Scientist: The surface in question is a mostly helical patch, with some strand and loop, on a DUF2267 domain-containing protein from Thermodesulfobacteriota. The binder is a nanobody.

The target sequence is: MSRQHSFTRIENDLLPAFRLKLGLAESTEDVRKFFGYAMADLLSKVFEGRFPAAYEDLTLAPVDDKGFAASTRLQEFPEFEAMWTASDLSAIIGRFAGVAVNRYRHLEKNPDKTESKMYPTPDRVGQGRQP

The starting nanobody is: QVQLVESGGGLVQPGGSLRLSCAASGFTFSKYLMTWVRQAPGKGPEWIATISNRSYTAYDDSTKGRFTISRDNAKNTLYLQMTSLKPEDTALYYCAKLPPLSNPSGVDGIDYRGPGTQVTVSS

Here is the predicted structure of the unmutated complex.
């Protein structure tokens, strides 16, 4: 691999906190918001403020194979095009999107998962329903 | 409607050079990342190189320094200049169009590929 730039330090600074935030999500909409803000933070750090990132510039797209979509203005930003090809930025964004999509899908299937983590229900036994 | 047609392959001796071309039509060539991939008989596809709209590049380590990807957006043509060819470079070489924001390193995100041109390196 001939990538000339690495943003792994920024990833290491941001990803653990992002994983924790995702664990606190109570809805799929929380996951979408947390992803958008984390990516705005990432872009701000990667481009050192040269791109005025907003939460709409990278959005979660769980049905898309890559897991995210990018705004037209971000795609047209020349430094983004450069770093997409010549750095690990694409892989970093892909990893953030991957963990967010996994959490999104989990919440889709288990709408009360956050409450279940704190107070496990005995419904696993298969006897009568629990409130 | 998307068409990619490779040319420039052939038989060459070890240490030789070839220049592959990929003629593109049916889409706005200048808006897409383009890639070269090769596949030897009995093996999986192997990513070689990717070039962005404005000619930023990435290369697989096995061919770095020997192969050069380039593009001419005015002619809708992608190129691969190959030098110092080795028998292990023998493969079908094809170009591919990547969807927007695809992973530029690898074969998993390929939208459309051409039929390929054969490169055979033999003494």
């Amino acid at each position: 691999m001939s990538r000339q730039h690495s943003f792994t330090r920024i990833e290491n600074d941001l990803l653990p906190a992002f994983r924790l935030k995702l664990g606190l999500a109570e809805s799929t909409e929380d996951v979408r918001k947390f992803f958008g803000y984390a990516m705005a933070d990432l872009l701000s750090k990667v481009f050192e403020g040269r791109f005025p990132a907003a939460y709409e510039d990278l959005t979660l797209a769980p049905v898309d194979d890559k897991g995210f979509a990018a705004s037209t203005r971000l795609q047209e930003f020349p430094e983004f095009e450069a770093m997409w090809t010549a750095s690990d930025l694409s892989a970093i964004i892909g990893r953030f999107a991957g963990v967010a999509v996994n959490r999104y899908r989990h919440l889709e299937k288990n709408p009360d998962k956050t409450e279940s983590k704190m107070y496990p229900t005995p419904d696993r036994v298969g006897q009568g329903r629990q409130p | 409607q998307v068409q990619l047609v490779e040319s420039g392959g052939g038989l060459v001796q070890p240490g030789g050079s070839l220049r592959l071309s990929c003629a593109a039509s049916g889409f706005t060539f200048s808006k897409y990342l383009m890639t070269w991939v090769r596949q030897a008989p009995g093996k999986g596809p192997e990513w070689i190189a990717t070039i962005s709209n404005r000619s930023y590049t990435a290369y697989d380590d096995s061919t770095k320094g020997r192969f050069t990807i380039s593009r001419d957006n005015a002619k809708n043509t992608l190129y691969l200049q190959m030098t110092s060819l080795k028998p292990e470079d023998t493969a079908l070489y094809y170009c591919a169009k990547l969807p927007p924001l695809s992973n530029p390193s690898g074969v998993d995100g390929i939208d459309y590929r051409g039929p390929g041109t054969q490169v055979t390196v033999s003494s």

Colleague: All the structures and binding effects we discuss are computed, and none is measured. Numbering runs sequentially along each chain and follows no antibody scheme.

Scientist: Take N103E, in the binder's CDR3 loop. The starting design has no reliable placement on the target, so Asn103 has no known partners. Does the replacement reduce predicted affinity?

Colleague: Yes, it reduces it. The variant gains a negative charge but is not reliably placed either, so no contact explains the loss.

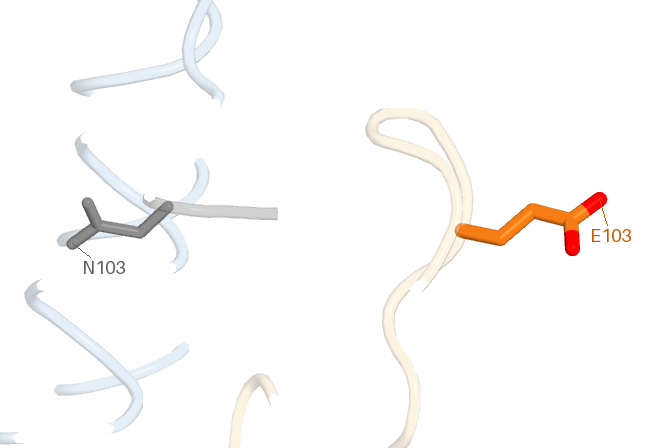
N103E, with the old binder laid onto the new pose, the old side chain gray and the new orange; target residues, blue in close-ups, are too distant to appear here. Throughout, dashed lines are the polar contacts of just the one model drawn; the text goes by what most predictions agree on, which may be fewer bonds.

Scientist: R54I puts a hydrophobic side chain in CDR2, where Arg54's contacts are uncertain. Does this variant retain less affinity than the start?

Colleague: Yes, it is predicted to retain less. Its pose is unsettled, though the positive charge may be worth having here.

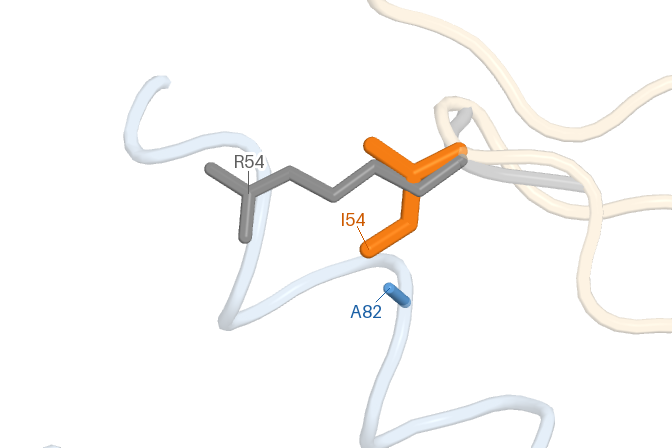
R54I near target Ala82, with the old binder laid onto the new pose.

Scientist: Pro104 in CDR3 also lacks defined partners. Up, down, or flat: binding after P104H?

Colleague: Down, in the prediction, with no dependable pose. Proline restricts the backbone, so histidine might leave the loop too loose.

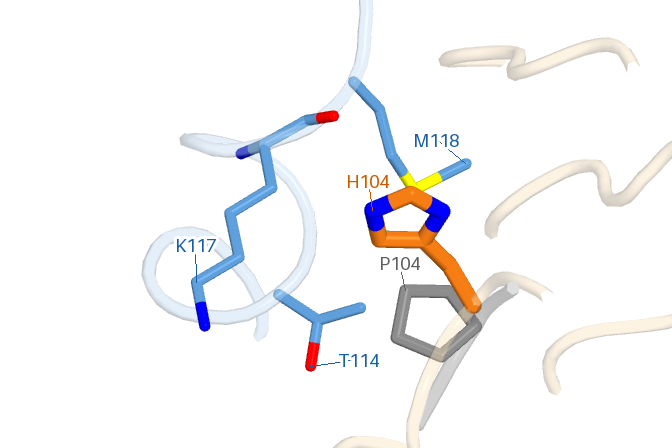
P104H near target Thr114, Lys117 and Met118, with the old binder laid onto the new pose.

Scientist: Judge L101V, which shortens CDR3's Leu101, another residue with unresolved contacts: does binding drop?

Colleague: Yes, modelled binding drops. Valine is still hydrophobic but has less reach, a possible cause that the uncertain structure cannot confirm.

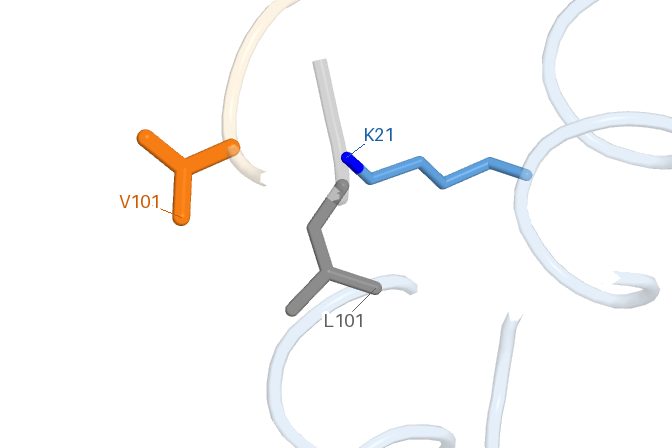
L101V near target Lys21, with the old binder laid onto the new pose.

Scientist: Y59Q removes the ring of CDR2's Tyr59, whose neighbours on the target are unclear. Is binding diminished?

Colleague: No, it is computed to be about the same, and the placement stays doubtful. The ring seems dispensable here, but the replacement is not kept.

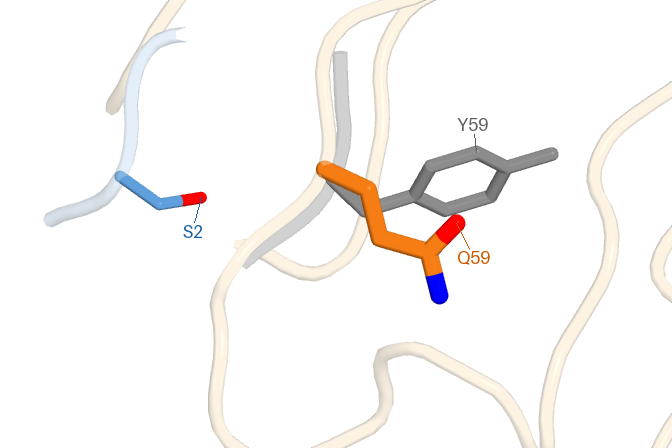
Y59Q beside target Ser2.

Scientist: Y56H gives CDR2 a smaller, more polar ring in place of Tyr56, which has no assignable contacts. Does it weaken binding?

Colleague: Yes, it is predicted to. Losing hydrophobic surface could be responsible, although there is no firm pose to check.

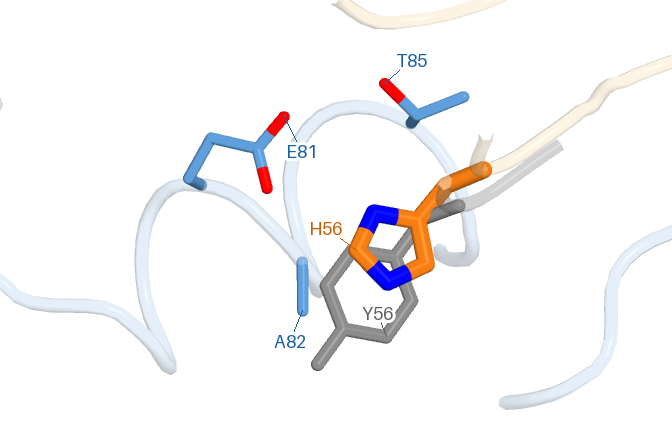
Y56H with target Glu81, Ala82 and Thr85.

Scientist: Back at the binder's Tyr59, Y59F removes only the hydroxyl. Does that reduce affinity?

Colleague: No, it leaves predicted affinity about as is, with contacts still unresolved. Neither ring nor hydroxyl appears to matter much, and tyrosine stays.

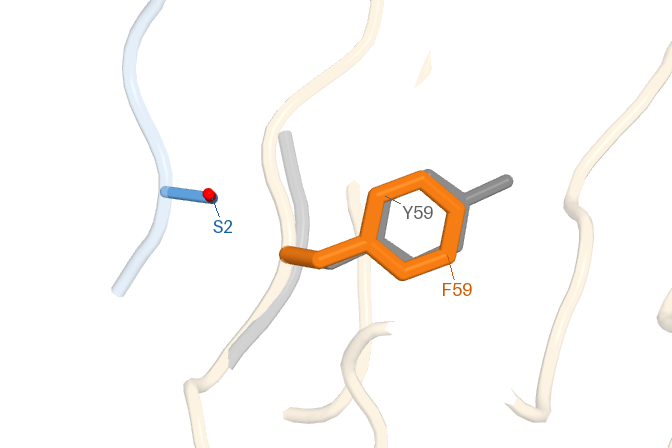
Y59F beside target Ser2.

Scientist: R54E reverses the charge of the binder's Arg54. Does this variant retain less affinity than the start?

Colleague: Yes, less is expected. No trustworthy pose emerges, but isoleucine and glutamate both give up a positive charge, which may be the shared cost.

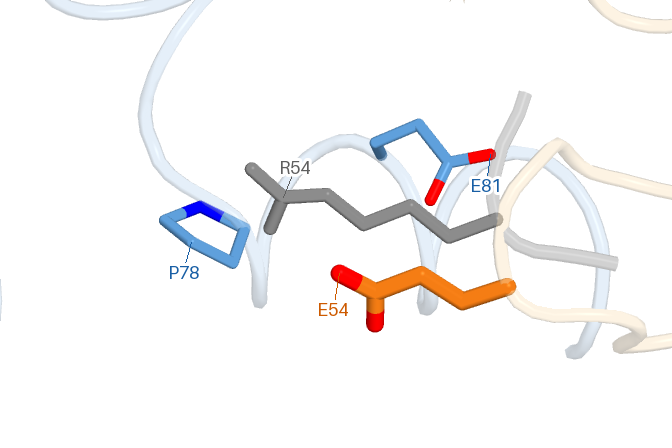
R54E with target Pro78 and Glu81.

Scientist: S52T adds a methyl group to CDR2's Ser52, whose partners are undetermined. Up, down, or flat?

Colleague: Down, by the prediction. The hydroxyl survives, so the extra bulk may be at fault, though the geometry is too uncertain to say.

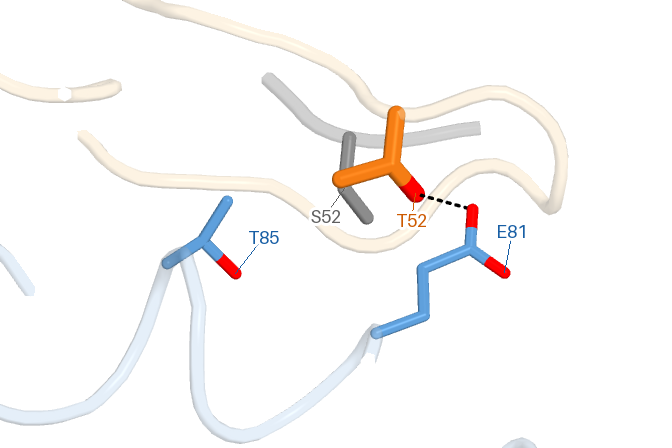
S52T with target Glu81 and Thr85.

Scientist: Judge L101Y, which enlarges the binder's Leu101: does binding drop?

Colleague: Yes, computed binding drops, again without a secure pose. With both a smaller and a larger residue faring worse, leucine's size and shape may suit this position.

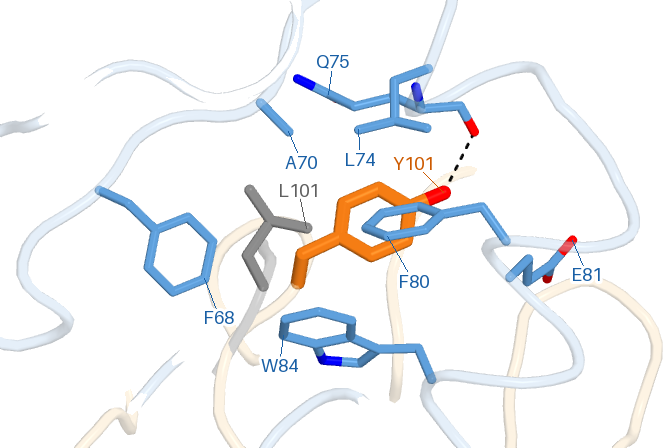
L101Y among target Phe68, Ala70, Gln75, Phe80 and Trp84.

Scientist: G106T adds a side chain at CDR3's Gly106, which has no established contacts. Is binding diminished?

Colleague: Yes, predicted binding is diminished. Contacts offer no explanation, but glycine may allow a backbone shape that threonine resists. The start remains the best design so far.

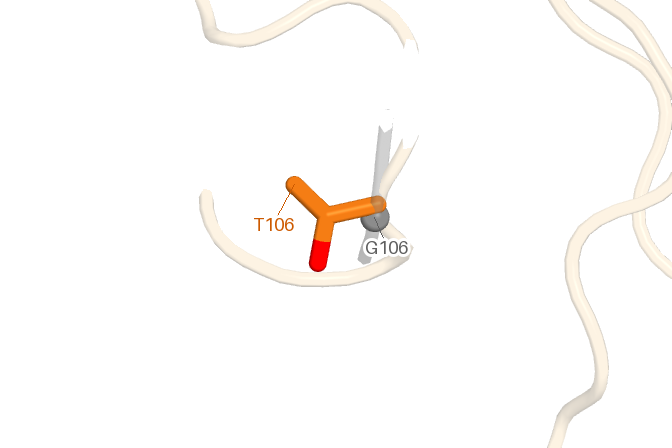
G106T, with no target residue near enough to draw.

Scientist: N53R puts a long, positive side chain in CDR2, where Asn53's partners are unknown. Does it weaken binding?

Colleague: No, it strengthens predicted binding, and the nanobody now takes a credible pose. Arg53 forms salt bridges with target Glu76 and Glu81 and a hydrogen bond to the backbone of target Gln75, while its own backbone bonds to Glu81. Arginine's reach and charge probably anchor the loop on this acidic patch. N53R is carried forward.

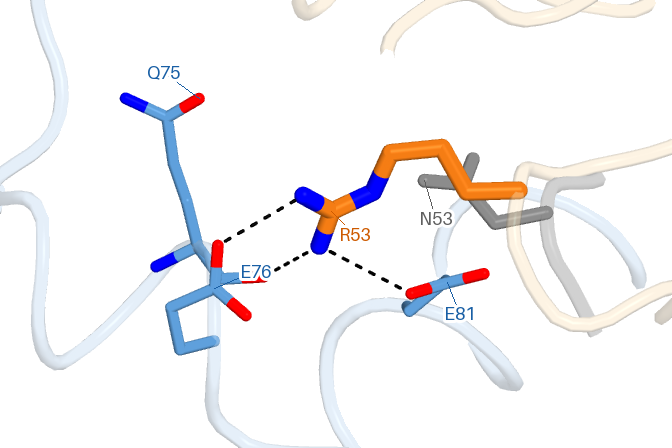
N53R with target Gln75, Glu76 and Glu81.

Scientist: In that design, the binder's Tyr56 rests against target Glu81, Ala82 and Thr85. Does Y56F reduce affinity?

Colleague: No, modelled affinity is essentially unchanged. Phenylalanine covers the same residues, suggesting that the ring does the work without the hydroxyl. Histidine, tried in the starting design, may be too small or polar for that job. Tyr56 stays.

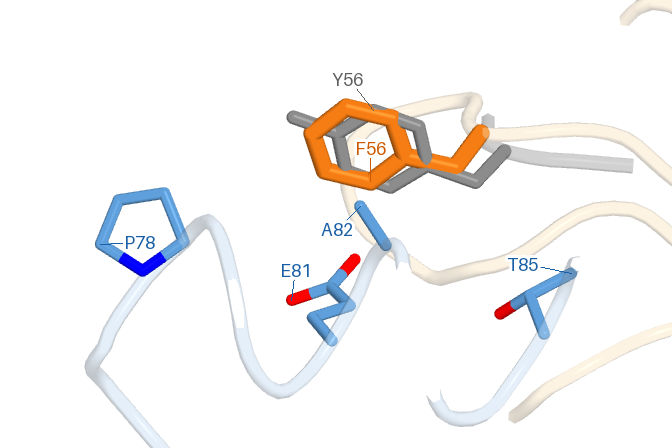
Y56F with target Pro78, Glu81, Ala82 and Thr85.

Scientist: L33F is in CDR1, where Leu33 only grazes target Thr85. Does this variant retain less affinity than the best design so far?

Colleague: No, it is predicted to hold far more. Phe33 lies against target Glu81 and Trp84, and the binder's Arg53 now packs against Glu81 too. The broad ring likely fills space that leucine leaves open, and may help seat the neighbouring loop. N53R/L33F becomes the best design so far.

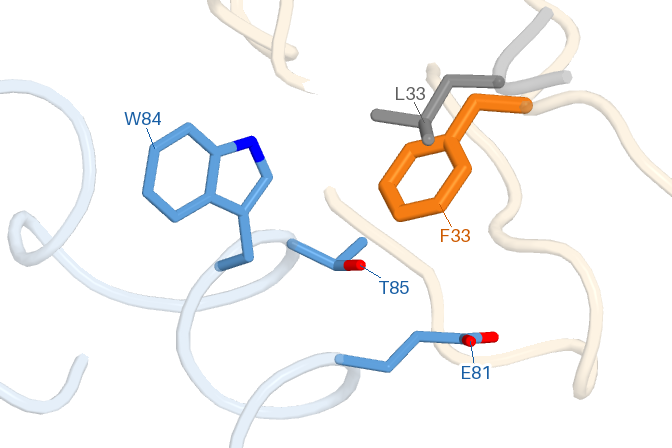
L33F with target Glu81, Trp84 and Thr85.

Scientist: Ser105 in CDR3 makes no lasting contact with the target. Up, down, or flat: binding after S105L?

Colleague: Flat, as computed. Leu105 brushes target Arg3, Thr85 and Ser87. Elsewhere, binder Phe33 gains packing against target Thr85, and binder Asn103 a hydrogen bond to target Ser90. These additions may be too peripheral to matter, so more contacts need not mean a better design. Serine is retained.

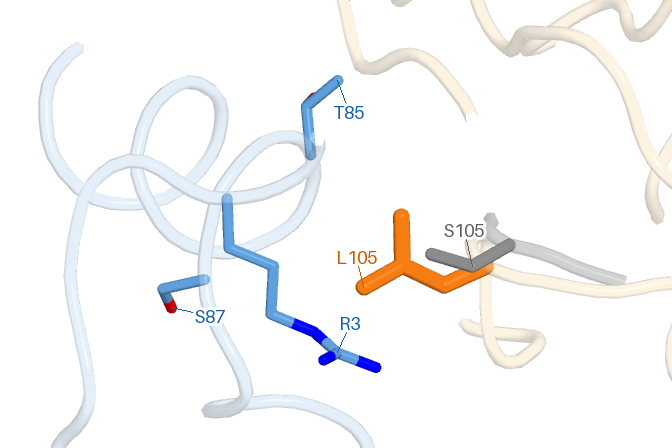
S105L with target Arg3, Thr85 and Ser87.

Scientist: Judge F33R, which replaces the binder's ring lying against target Glu81 and Trp84: does binding drop?

Colleague: Yes, predicted binding drops steeply, and the pose becomes unreliable. A positive charge near Glu81 might look attractive, but this position apparently needs a broad hydrophobic face, which phenylalanine supplies better than arginine or leucine. Phe33 stays.

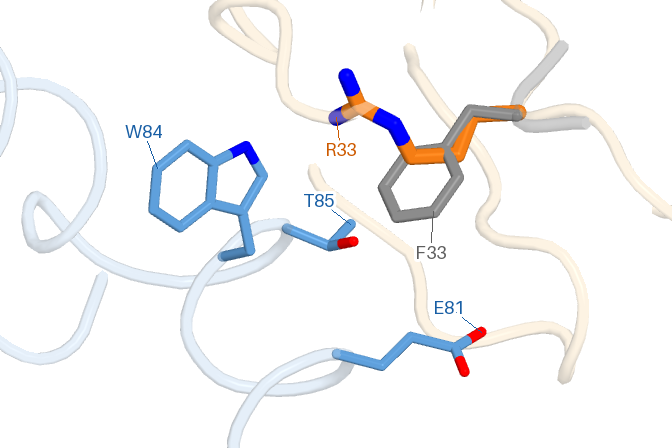
F33R with target Glu81, Trp84 and Thr85.

Scientist: The binder's Arg54 now lies against target Pro78 and Glu81, forms a salt bridge with Glu81, and hydrogen-bonds to the backbone of target Glu76. Its own backbone also bonds to Glu81. Is binding diminished in the R54Y variant?

Colleague: Yes, diminished in the prediction. Tyr54 keeps the packing and its backbone bond, and hydrogen-bonds to Glu76, but the salt bridge is gone and binder Phe33 loses its contact with target Trp84. As with isoleucine and glutamate, the missing positive charge is a plausible cause.

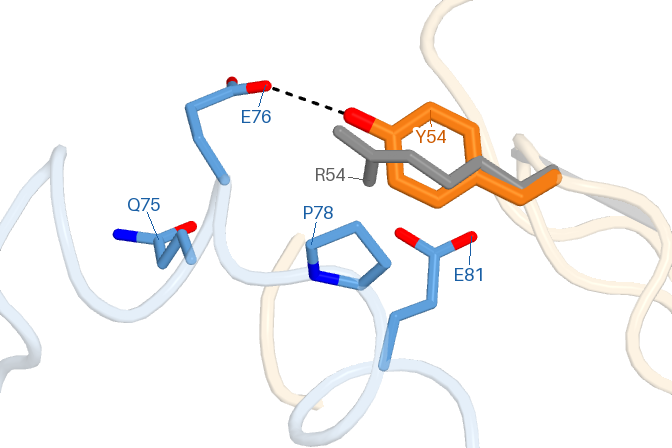
R54Y with target Gln75, Glu76, Pro78 and Glu81.

Scientist: Which design ranks best overall?

Colleague: N53R/L33F, which has a confidently modelled interface and is predicted to bind far better than the start.

Its sequence is: QVQLVESGGGLVQPGGSLRLSCAASGFTFSKYFMTWVRQAPGKGPEWIATISRRSYTAYDDSTKGRFTISRDNAKNTLYLQMTSLKPEDTALYYCAKLPPLSNPSGVDGIDYRGPGTQVTVSS

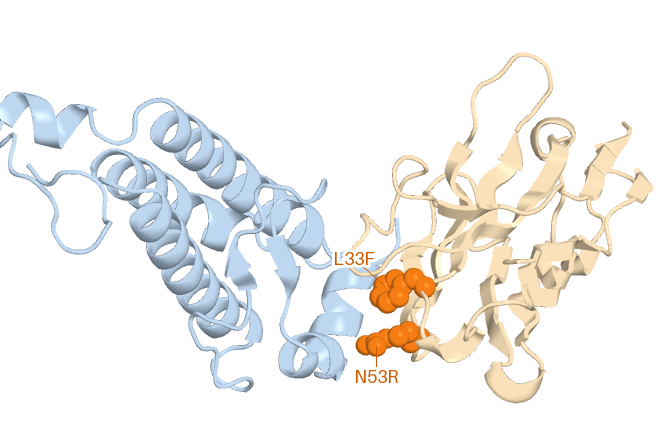
The whole final complex, with the target pale blue, the binder pale orange and the side chains of N53R/L33F as orange spheres.

Scientist: So what does this target want from a binder?

Colleague: The predictions favor positive charge beside hydrophobic packing. Arginines at binder positions 53 and 54 form salt bridges with target Glu81 and reach the target backbone at Gln75 and Glu76, respectively. Phenylalanine at binder position 33 covers target Glu81 and Trp84.

Around them, the predictions favor a small hydrogen-bonding serine at binder position 52, facing target Glu81, and tyrosine or phenylalanine at 56, over target Glu81, Ala82 and Thr85. In CDR3, Leu101 nestles among target Lys66, Phe68, Ala70, Gln75, Phe80 and Trp84, the backbone of Ser102 bonds to Trp84, and Pro104 rests on Trp84 and Thr85.

On the binder, they argue against arginine at 33 and against giving up the charge at 54. More tentatively, since those poses are uncertain, they disfavor resizing Leu101, histidine at 56 or 104, threonine at 52 or 106, and glutamate at 103. The replacements tried at 59 and 105 make little predicted difference.